Fitting a nanobody to a RelE/ParE family toxin

A surface that mixes greasy side chains with charges of both signs poses an awkward chemical problem: a binder must cover the hydrocarbon without stripping water from charges it cannot pair. Such a surface, mostly helix with a stretch of strand, was the site on this type II toxin-antitoxin system RelE/ParE family toxin from Campylobacterales. Every structure and every verdict on binding here came from computation, and none was measured.

Target sequence: MFDVQTLNEQVDNQIKELPVSLRAKFLSNMELLAEFGNKLGEPYVSAFGDGLFELRAKGKEGIARGFFTFQKDKIVIIFHCFIKKSQKTPRNELQKARKILSQIKGGK

Starting nanobody: QVQLVESGGGLVQPGRSLRLSCAASGYLLRLYDMAWYRQAPGKQRELVASIDVFDNTNYADSVKGRFTISRDNGKNTVYLQMNSLKPEDTAVYYCNVVYHGYWGQGTQVTVSS

Backbone model:
Amino acid sequence: MFDVQTLNEQVDNQIKELPVSLRAKFLSNMELLAEFGNKLGEPYVSAFGDGLFELRAKGKEGIARGFFTFQKDKIVIIFHCFIKKSQKTPRNELQKARKILSQIKGGK
Amino acid sequence: QVQLVESGGGLVQPGRSLRLSCAASGYLLRLYDMAWYRQAPGKQRELVASIDVFDNTNYADSVKGRFTISRDNGKNTVYLQMNSLKPEDTAVYYCNVVYHGYWGQGTQVTVSS
């Protein structure tokens, strides 16, 4: 079983601020991620290369998306969460996620 | 698999107190809205207290001023402090993650002379 964590309080707030029913679906998918880890795939997870993954939950308010990475010892870090109606991940959000992931790998 | 385990029930005299605990494993409790429900024999399950992710609380009228819901996110645990217990509080008490359809076995609270 994987240990799914958030990077910090800012990410906690991003999840807490999701619409209530969409937050419930996103949290349910975090539970699947904890159970299946790297075996959890589409439609719940997309891979973007270089250790970057996106957890998704769909609802009437749009698509909740959480960028995450795997760490050693079965740890998963969700480090950026947002909501969009578009099915494609916006380029600005992808660029932001790659910057944050670089900072995580840099060991600040 | 993720689990919720209720504990702290028992047999007590009217006017006494009990503290129920709900331990979460596999949940980041701080991200969930949580609730306590109760069910007396032959009755429907009823909401007792709730706490949202921002710590706003709500209570059934029958328990206001006597019961307090709280959580300790560090211990991944939700509590129900039950003061001034009455025979009418006798029930099986369940904690629940709001919007989940699963119920544990609950913990029996019996208030009797």
């Amino acid at each position: 079983m994987f240990d799914v964590q958030t990077l910090n309080e800012q990410v906690d707030n991003q999840i807490k601020e999701l619409p209530v029913s969409l937050r419930a679906k996103f949290l349910s998918n975090m539970e699947l991620l904890a159970e299946f880890g790297n075996k959890l795939g589409e439609p719940y997870v997309s891979a973007f290369g270089d250790g970057l993954f996106e957890l998704r939950a769909k609802g009437k308010e749009g698509i909740a998306r959480g960028f995450f990475t795997f760490q050693k010892d079965k740890i998963v870090i969700i480090f950026h969460c947002f909501i969009k109606k578009s099915q494609k991940t916006p380029r600005n959000e992808l660029q932001k996620a790659r910057k944050i992931l670089s900072q995580i790998k840099g060991g600040k | 698999q993720v689990q919720l385990v209720e504990s702290g029930g028992g047999l007590v005299q009217p006017g006494r107190s009990l503290r129920l605990s709900c331990a979460a494993s596999g949940y980041l409790l701080r991200l969930y809205d949580m609730a306590w429900y109760r069910q007396a024999p032959g009755k429907q399950r009823e909401l007792v207290a709730s706490i949202d992710v921002f710590d706003n609380t709500n209570y059934a009228d029958s328990v206001k001023g006597r019961f307090t819901i709280s959580r300790d996110n560090g211990k991944n645990t939700v509590y129900l402090q039950m003061n001034s217990l009455k025979p009418e509080d006798t029930a099986v008490y369940y904690c629940n993650v709001v919007y989940h359809g699963y119920w544990g076995q609950g913990t029996q609270v019996t208030v009797s002379s």

Numbering runs sequentially along each chain, without an antibody scheme. Substitutions were always in the binder, and each step was compared with the parent, the best design up to then.

At the start, the binder's CDR1 loop supplied most of the interface, reaching target T6, D12, I15, K16, R23, L27 and E31. CDR2 lay against target K16 and R23, and CDR3 against target V20 and A24.

The G26L+R30P+Y32K+Y99N variant, modelled with the target, was seemingly a far weaker binder. It found no reliable placement. In the parent, binder R30 had formed a salt bridge with target D12 and a hydrogen bond to target T6, neither possible for a proline side chain. Binder Y32 and Y99 also lost their rings, so blame could not be apportioned.

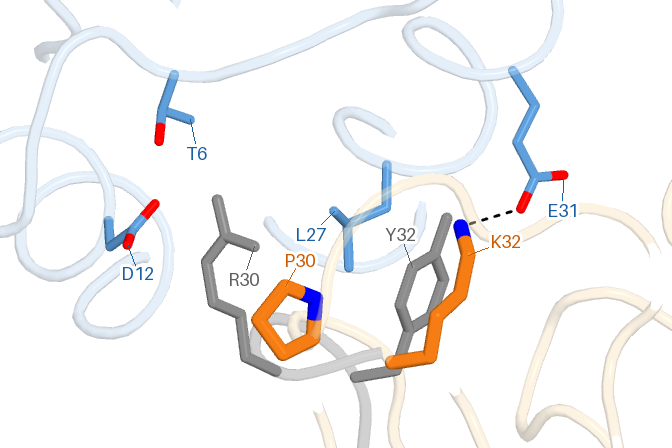
R30P and Y32K with target T6, D12, L27 and E31, old side chains in gray, new ones in orange and target residues in blue. Here and below, any dashes link polar atoms that lie close in one sampled model; a bond that most other predictions lack is treated as absent in the text.

Upon N56D, the complex was predicted to form far less readily. Binder N56, in CDR2, had made no lasting contact with the target, yet the variant could not be placed with confidence. The contacts did not explain this.

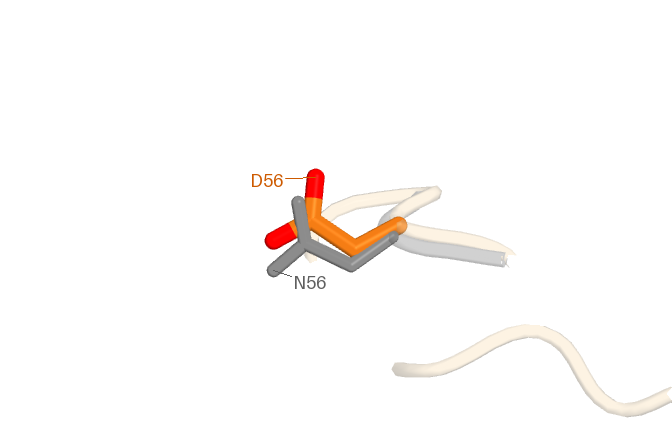
N56D laid onto the parent's pose, with no target residue close enough to draw.

Model output for G26R+L28G+R30S+D33G showed severely impaired binding. No convincing complex emerged. Binder R30 and D33 had paired with target D12 and R23, respectively, and serine and glycine cannot replace those charges. Lost salt bridges were a plausible cause, though shifting glycines around CDR1 could also have reshaped the loop.

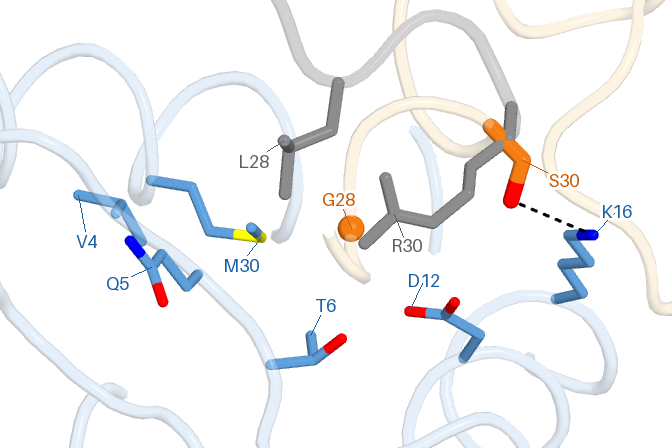
R30S and L28G with target V4, Q5, T6, D12, K16 and M30.

The R30L+V53I+F54G+Y99K variant appeared in the model to be a much weaker binder. Its position on the target was unresolved. Leucine removed the charge facing target D12, while glycine removed the ring resting on target K16. Either might have mattered, as might the accompanying substitutions.

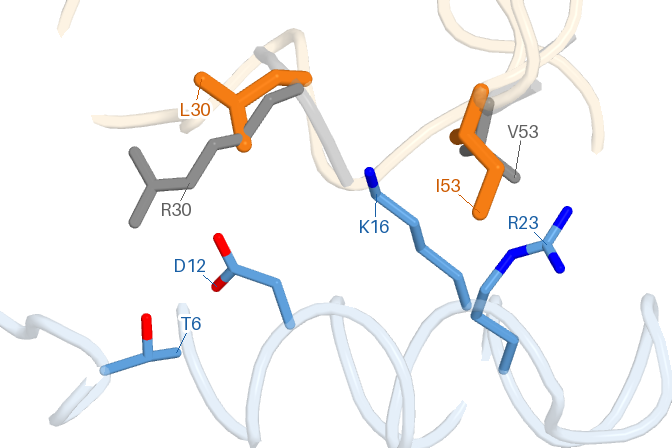
R30L and V53I laid onto the parent's pose, with target T6, D12, K16 and R23.

Upon Y32T, the modelled complex formed less readily. Binder Y32 had leaned on target L27 and hydrogen-bonded to target E31, whereas threonine only grazed the leucine. Binder Y27 now met target L27, and the backbone of binder L31 bonded to target R23, but these did not compensate. Threonine also has a hydroxyl, so what it lacked was probably tyrosine's reach and broad ring.

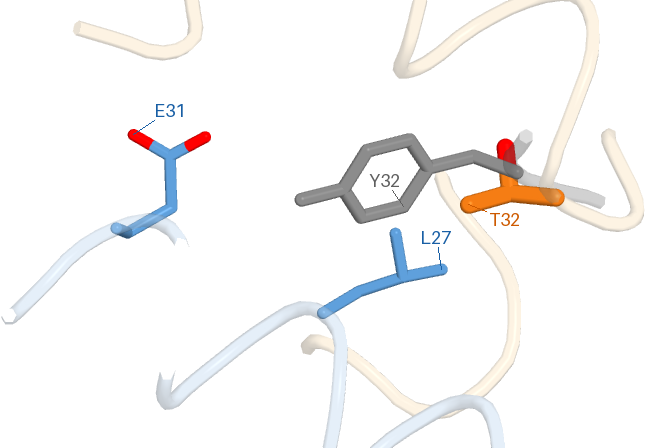
Y32T with target L27 and E31.

For L31N+Y32Q, the model reported greatly impaired binding. It settled on no dependable arrangement. Binder L31 had nestled among target D12, I15, K16 and L27. Putting small or flexible amides there and at binder position 32 likely deprived this patch of nonpolar cover.

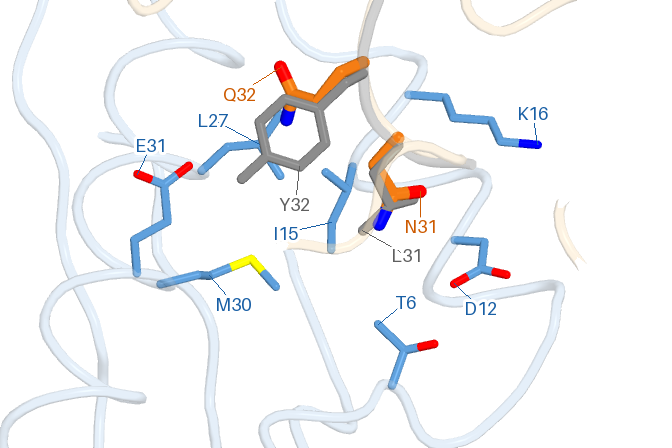
L31N and Y32Q laid onto the parent's pose, with target T6, D12, I15, K16, L27, M30 and E31.

Modelled with the target, Y27T+R30Y+Y32Q+F54L was seemingly a far poorer binder. Its placement was uncertain. Binder Y27 had only brushed target E31, and leucine kept position 54 nonpolar beside target K16. The likelier costs were the salt bridge from binder R30 and the ring of binder Y32, though neither was isolated.

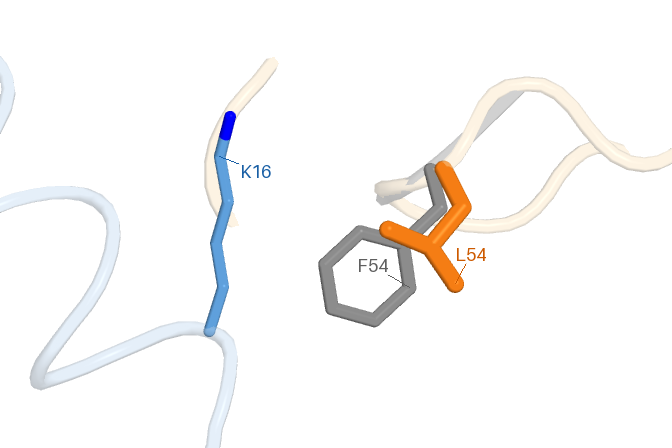
F54L laid onto the parent's pose, with target K16.

Upon L28Y, the complex was expected to form about as readily. Binder L28 had skimmed target V4, Q5, T6 and M30. Tyrosine lay against target V4 and hydrogen-bonded to its backbone and to target D3. Elsewhere, binder H100 gained a bond to target S28, and binder Y99 left target A24. New hydrogen bonds may merely repay the cost of displacing water, and the substitution was not kept.

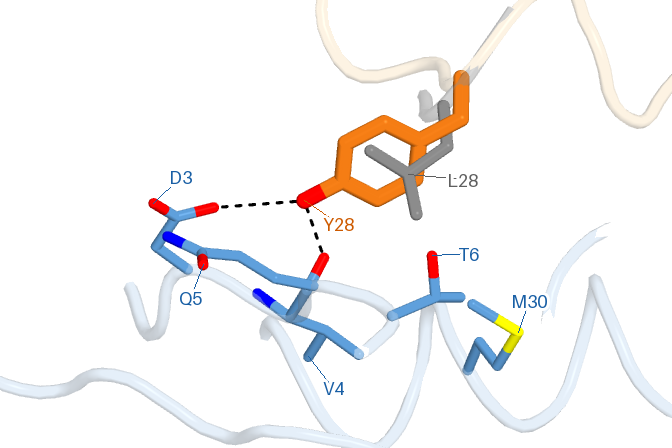
L28Y with target D3, V4, Q5, T6 and M30.

Model output for L28M showed improved binding. Methionine settled against target Q5 and T6, which leucine had hardly reached. The shifts at binder H100 and Y99 matched those seen with tyrosine, so the advantage probably came from a flexible, unbranched chain fitting along the strand. This variant became the parent.

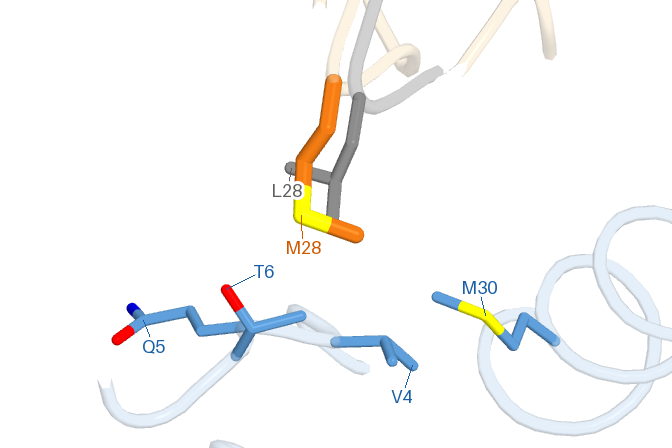
L28M with target V4, Q5, T6 and M30.

The L31F+Y32D+V53I+F54N variant was, by prediction, a far weaker binder. No trustworthy pose was found. Phenylalanine may have crowded the space binder L31 had filled, and aspartate put a negative charge where tyrosine had bonded to target E31. The ring covering target K16 and E17 disappeared too.

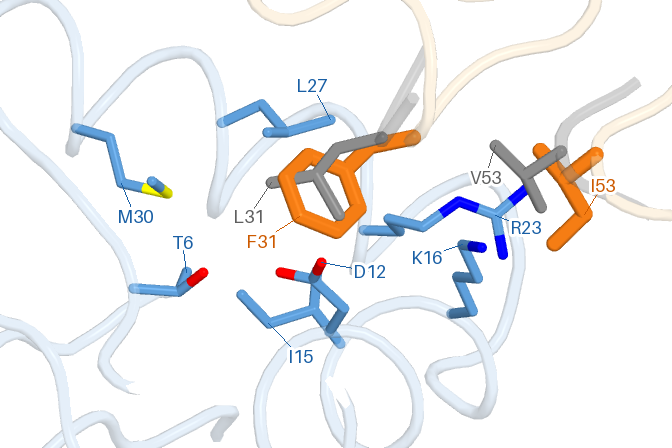
L31F and V53I with target T6, D12, I15, K16, R23, L27 and M30.

Upon Y27I+V98E, the computed complex formed more readily. Isoleucine brushed target E31 as lightly as tyrosine had, and binder position 98, in CDR3, made no sustained contact before or after. The contacts left the gain unexplained, and neither substitution could be credited alone. Both entered the parent.

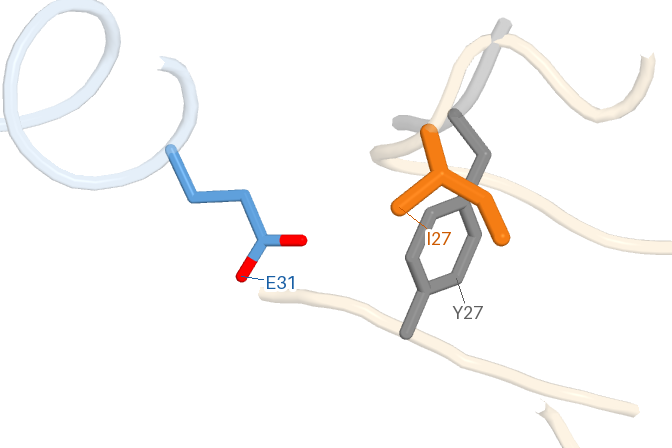
Y27I with target E31.

For I27T+D33S+H100Y+Y102V, the model gave sharply impaired binding. The variant had no secure placement. In the parent, binder H100 had lain on target A24 and L27 while bonding to target S28, and binder Y102 had hydrogen-bonded to target E31. Disturbing both, along with the salt bridge from binder D33 to target R23, plausibly removed too much support.

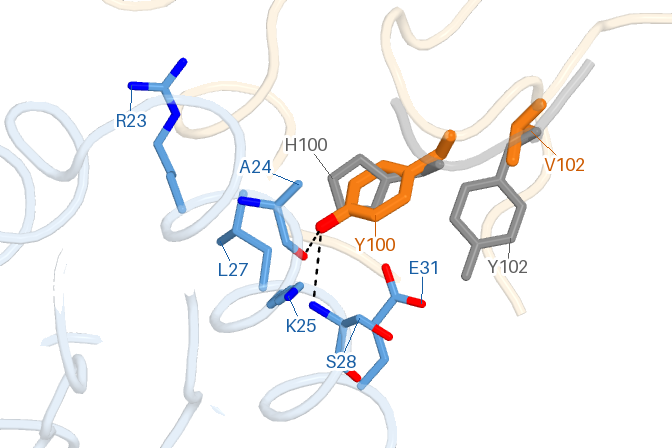
H100Y and Y102V with target R23, A24, K25, L27, S28 and E31.

The F54H+N56D variant, modelled in complex, was seemingly no different as a binder. Histidine kept a flat ring against target K16 but lost phenylalanine's contact with target E17. Binder D56 stayed clear of the target. Since N56D alone had fared so badly earlier, its effect apparently depended on the surrounding sequence. The parent stood.

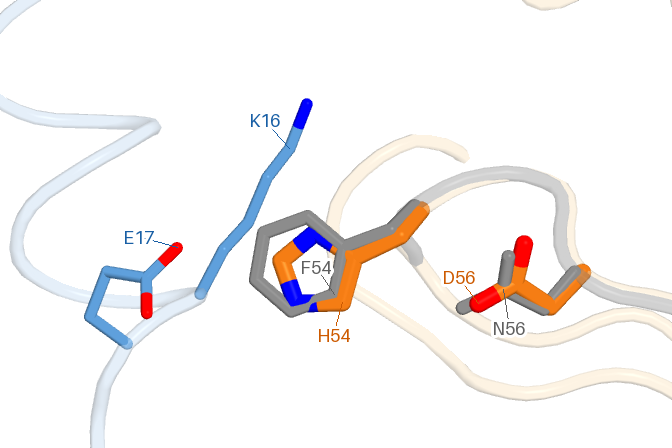
F54H and N56D with target K16 and E17.

Upon M34L, the complex was predicted to form about as readily. Neither side chain engaged the target, although binder I27 moved into firmer contact with target E31. This conservative exchange in CDR1 was not adopted at this step.

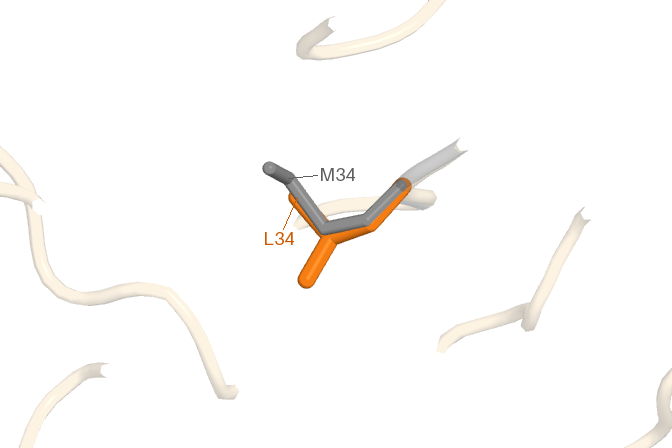
M34L, with no target residue close enough to draw.

Model output for M34L+F54H+N58K+Y99R indicated improved binding. Binder Y99 had touched target V20, while arginine reached both V20 and A24, presumably with its long hydrocarbon stem, despite approaching the like charge of target R23. Binder H54 stayed on target K16, binder I27 pressed on target E31, and binder L34 and K58 made no regular contact. Earlier neutral results with M34L and F54H pointed toward Y99R or N58K, without isolating either. All four passed into the new parent.

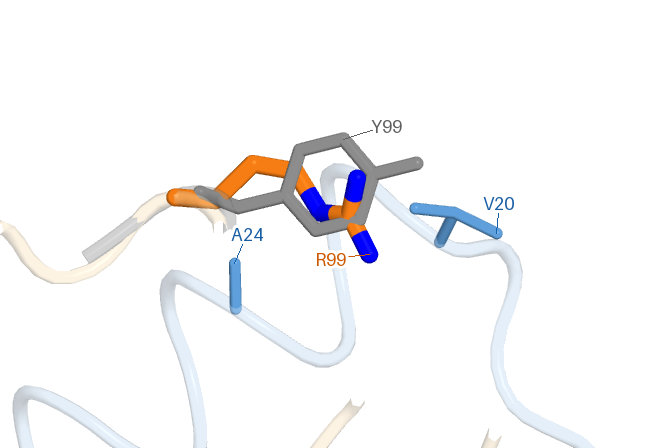
Y99R with target V20 and A24.

The L31Q variant, as modelled, looked a far weaker binder. Glutamine still touched target I15, K16 and L27, and added hydrogen bonds to target R23 and the backbone of target D12, while binder H100 lost its bond to target S28. Burying an amide beside nonpolar side chains probably cost more than the new bonds returned. Leucine seemed to suit this pocket in both size and character.

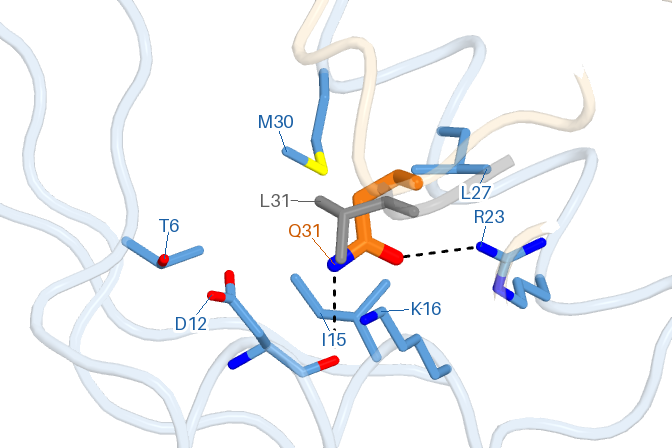
L31Q with target T6, D12, I15, K16, R23, L27 and M30.

Upon V53Q+Y102K, the predicted complex formed far less readily. Glutamine retained valine's contacts with target K16 and R23, but lysine, despite its complementary charge, did not hold target E31 as tyrosine had. Binder H100 took up that glutamate and abandoned target A24 and L27, and binder L31 lost target I15. Losing the tyrosine may have loosened the interface, although V53Q could have contributed.

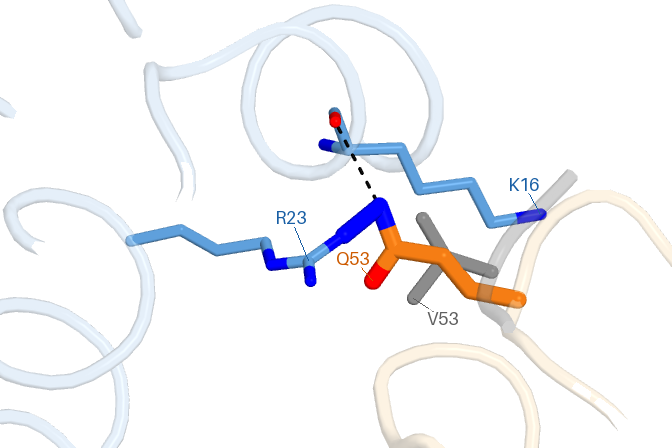
V53Q with target K16 and R23.

For R30K+L31F+Y32F+D33T, the model showed heavily impaired binding. No credible placement remained. Lysine kept the charge but lacked arginine's forked hydrogen-bonding group, phenylalanine enlarged binder position 31 and removed the hydroxyl at 32, and threonine gave up the salt bridge to target R23. Even modest changes, made together, seemed more than this stretch could absorb.

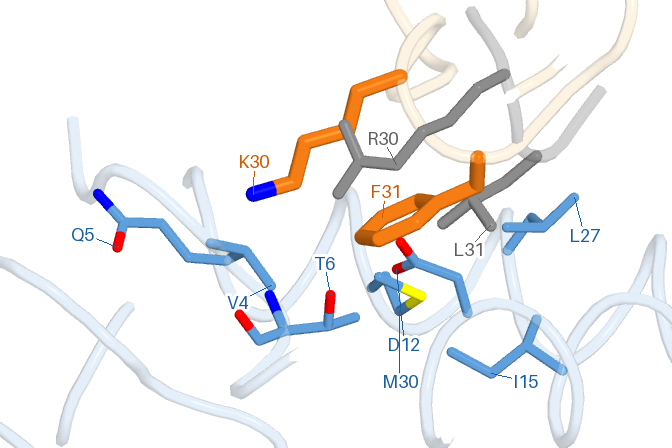
L31F and R30K with target V4, Q5, T6, D12, I15, L27 and M30.

The best design overall carried Y27I+L28M+M34L+F54H+N58K+V98E+Y99R. It had a confidently modelled interface and was predicted to bind far better than the start.

Final nanobody: QVQLVESGGGLVQPGRSLRLSCAASGIMLRLYDLAWYRQAPGKQRELVASIDVHDNTKYADSVKGRFTISRDNGKNTVYLQMNSLKPEDTAVYYCNVERHGYWGQGTQVTVSS

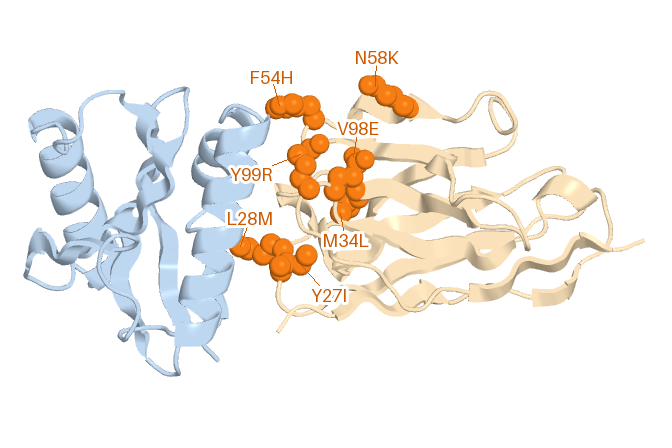
The whole final complex, with the target in pale blue, the binder in pale orange and side chains that differ from the start as orange spheres.

The predictions favored an intact CDR1 core: leucine at binder position 31 against target I15 and L27, and tyrosine at 32 spanning target L27 and E31. Single substitutions supported both. They also favored keeping binder R30 and D33 opposite target D12 and R23, and binder H100 and Y102 along target A24 to E31, though those residues were only changed in groups.

Around that core, the preferred design had methionine at binder position 28 along the target strand, valine at 53 and a ring at 54 against target K16, and a long side chain at 99 over target V20 and A24. The predictions argued against polar or oversized residues at binder position 31, short ones at 32, abandoning the salt bridges, and trading a snug nonpolar fit for extra hydrogen bonds.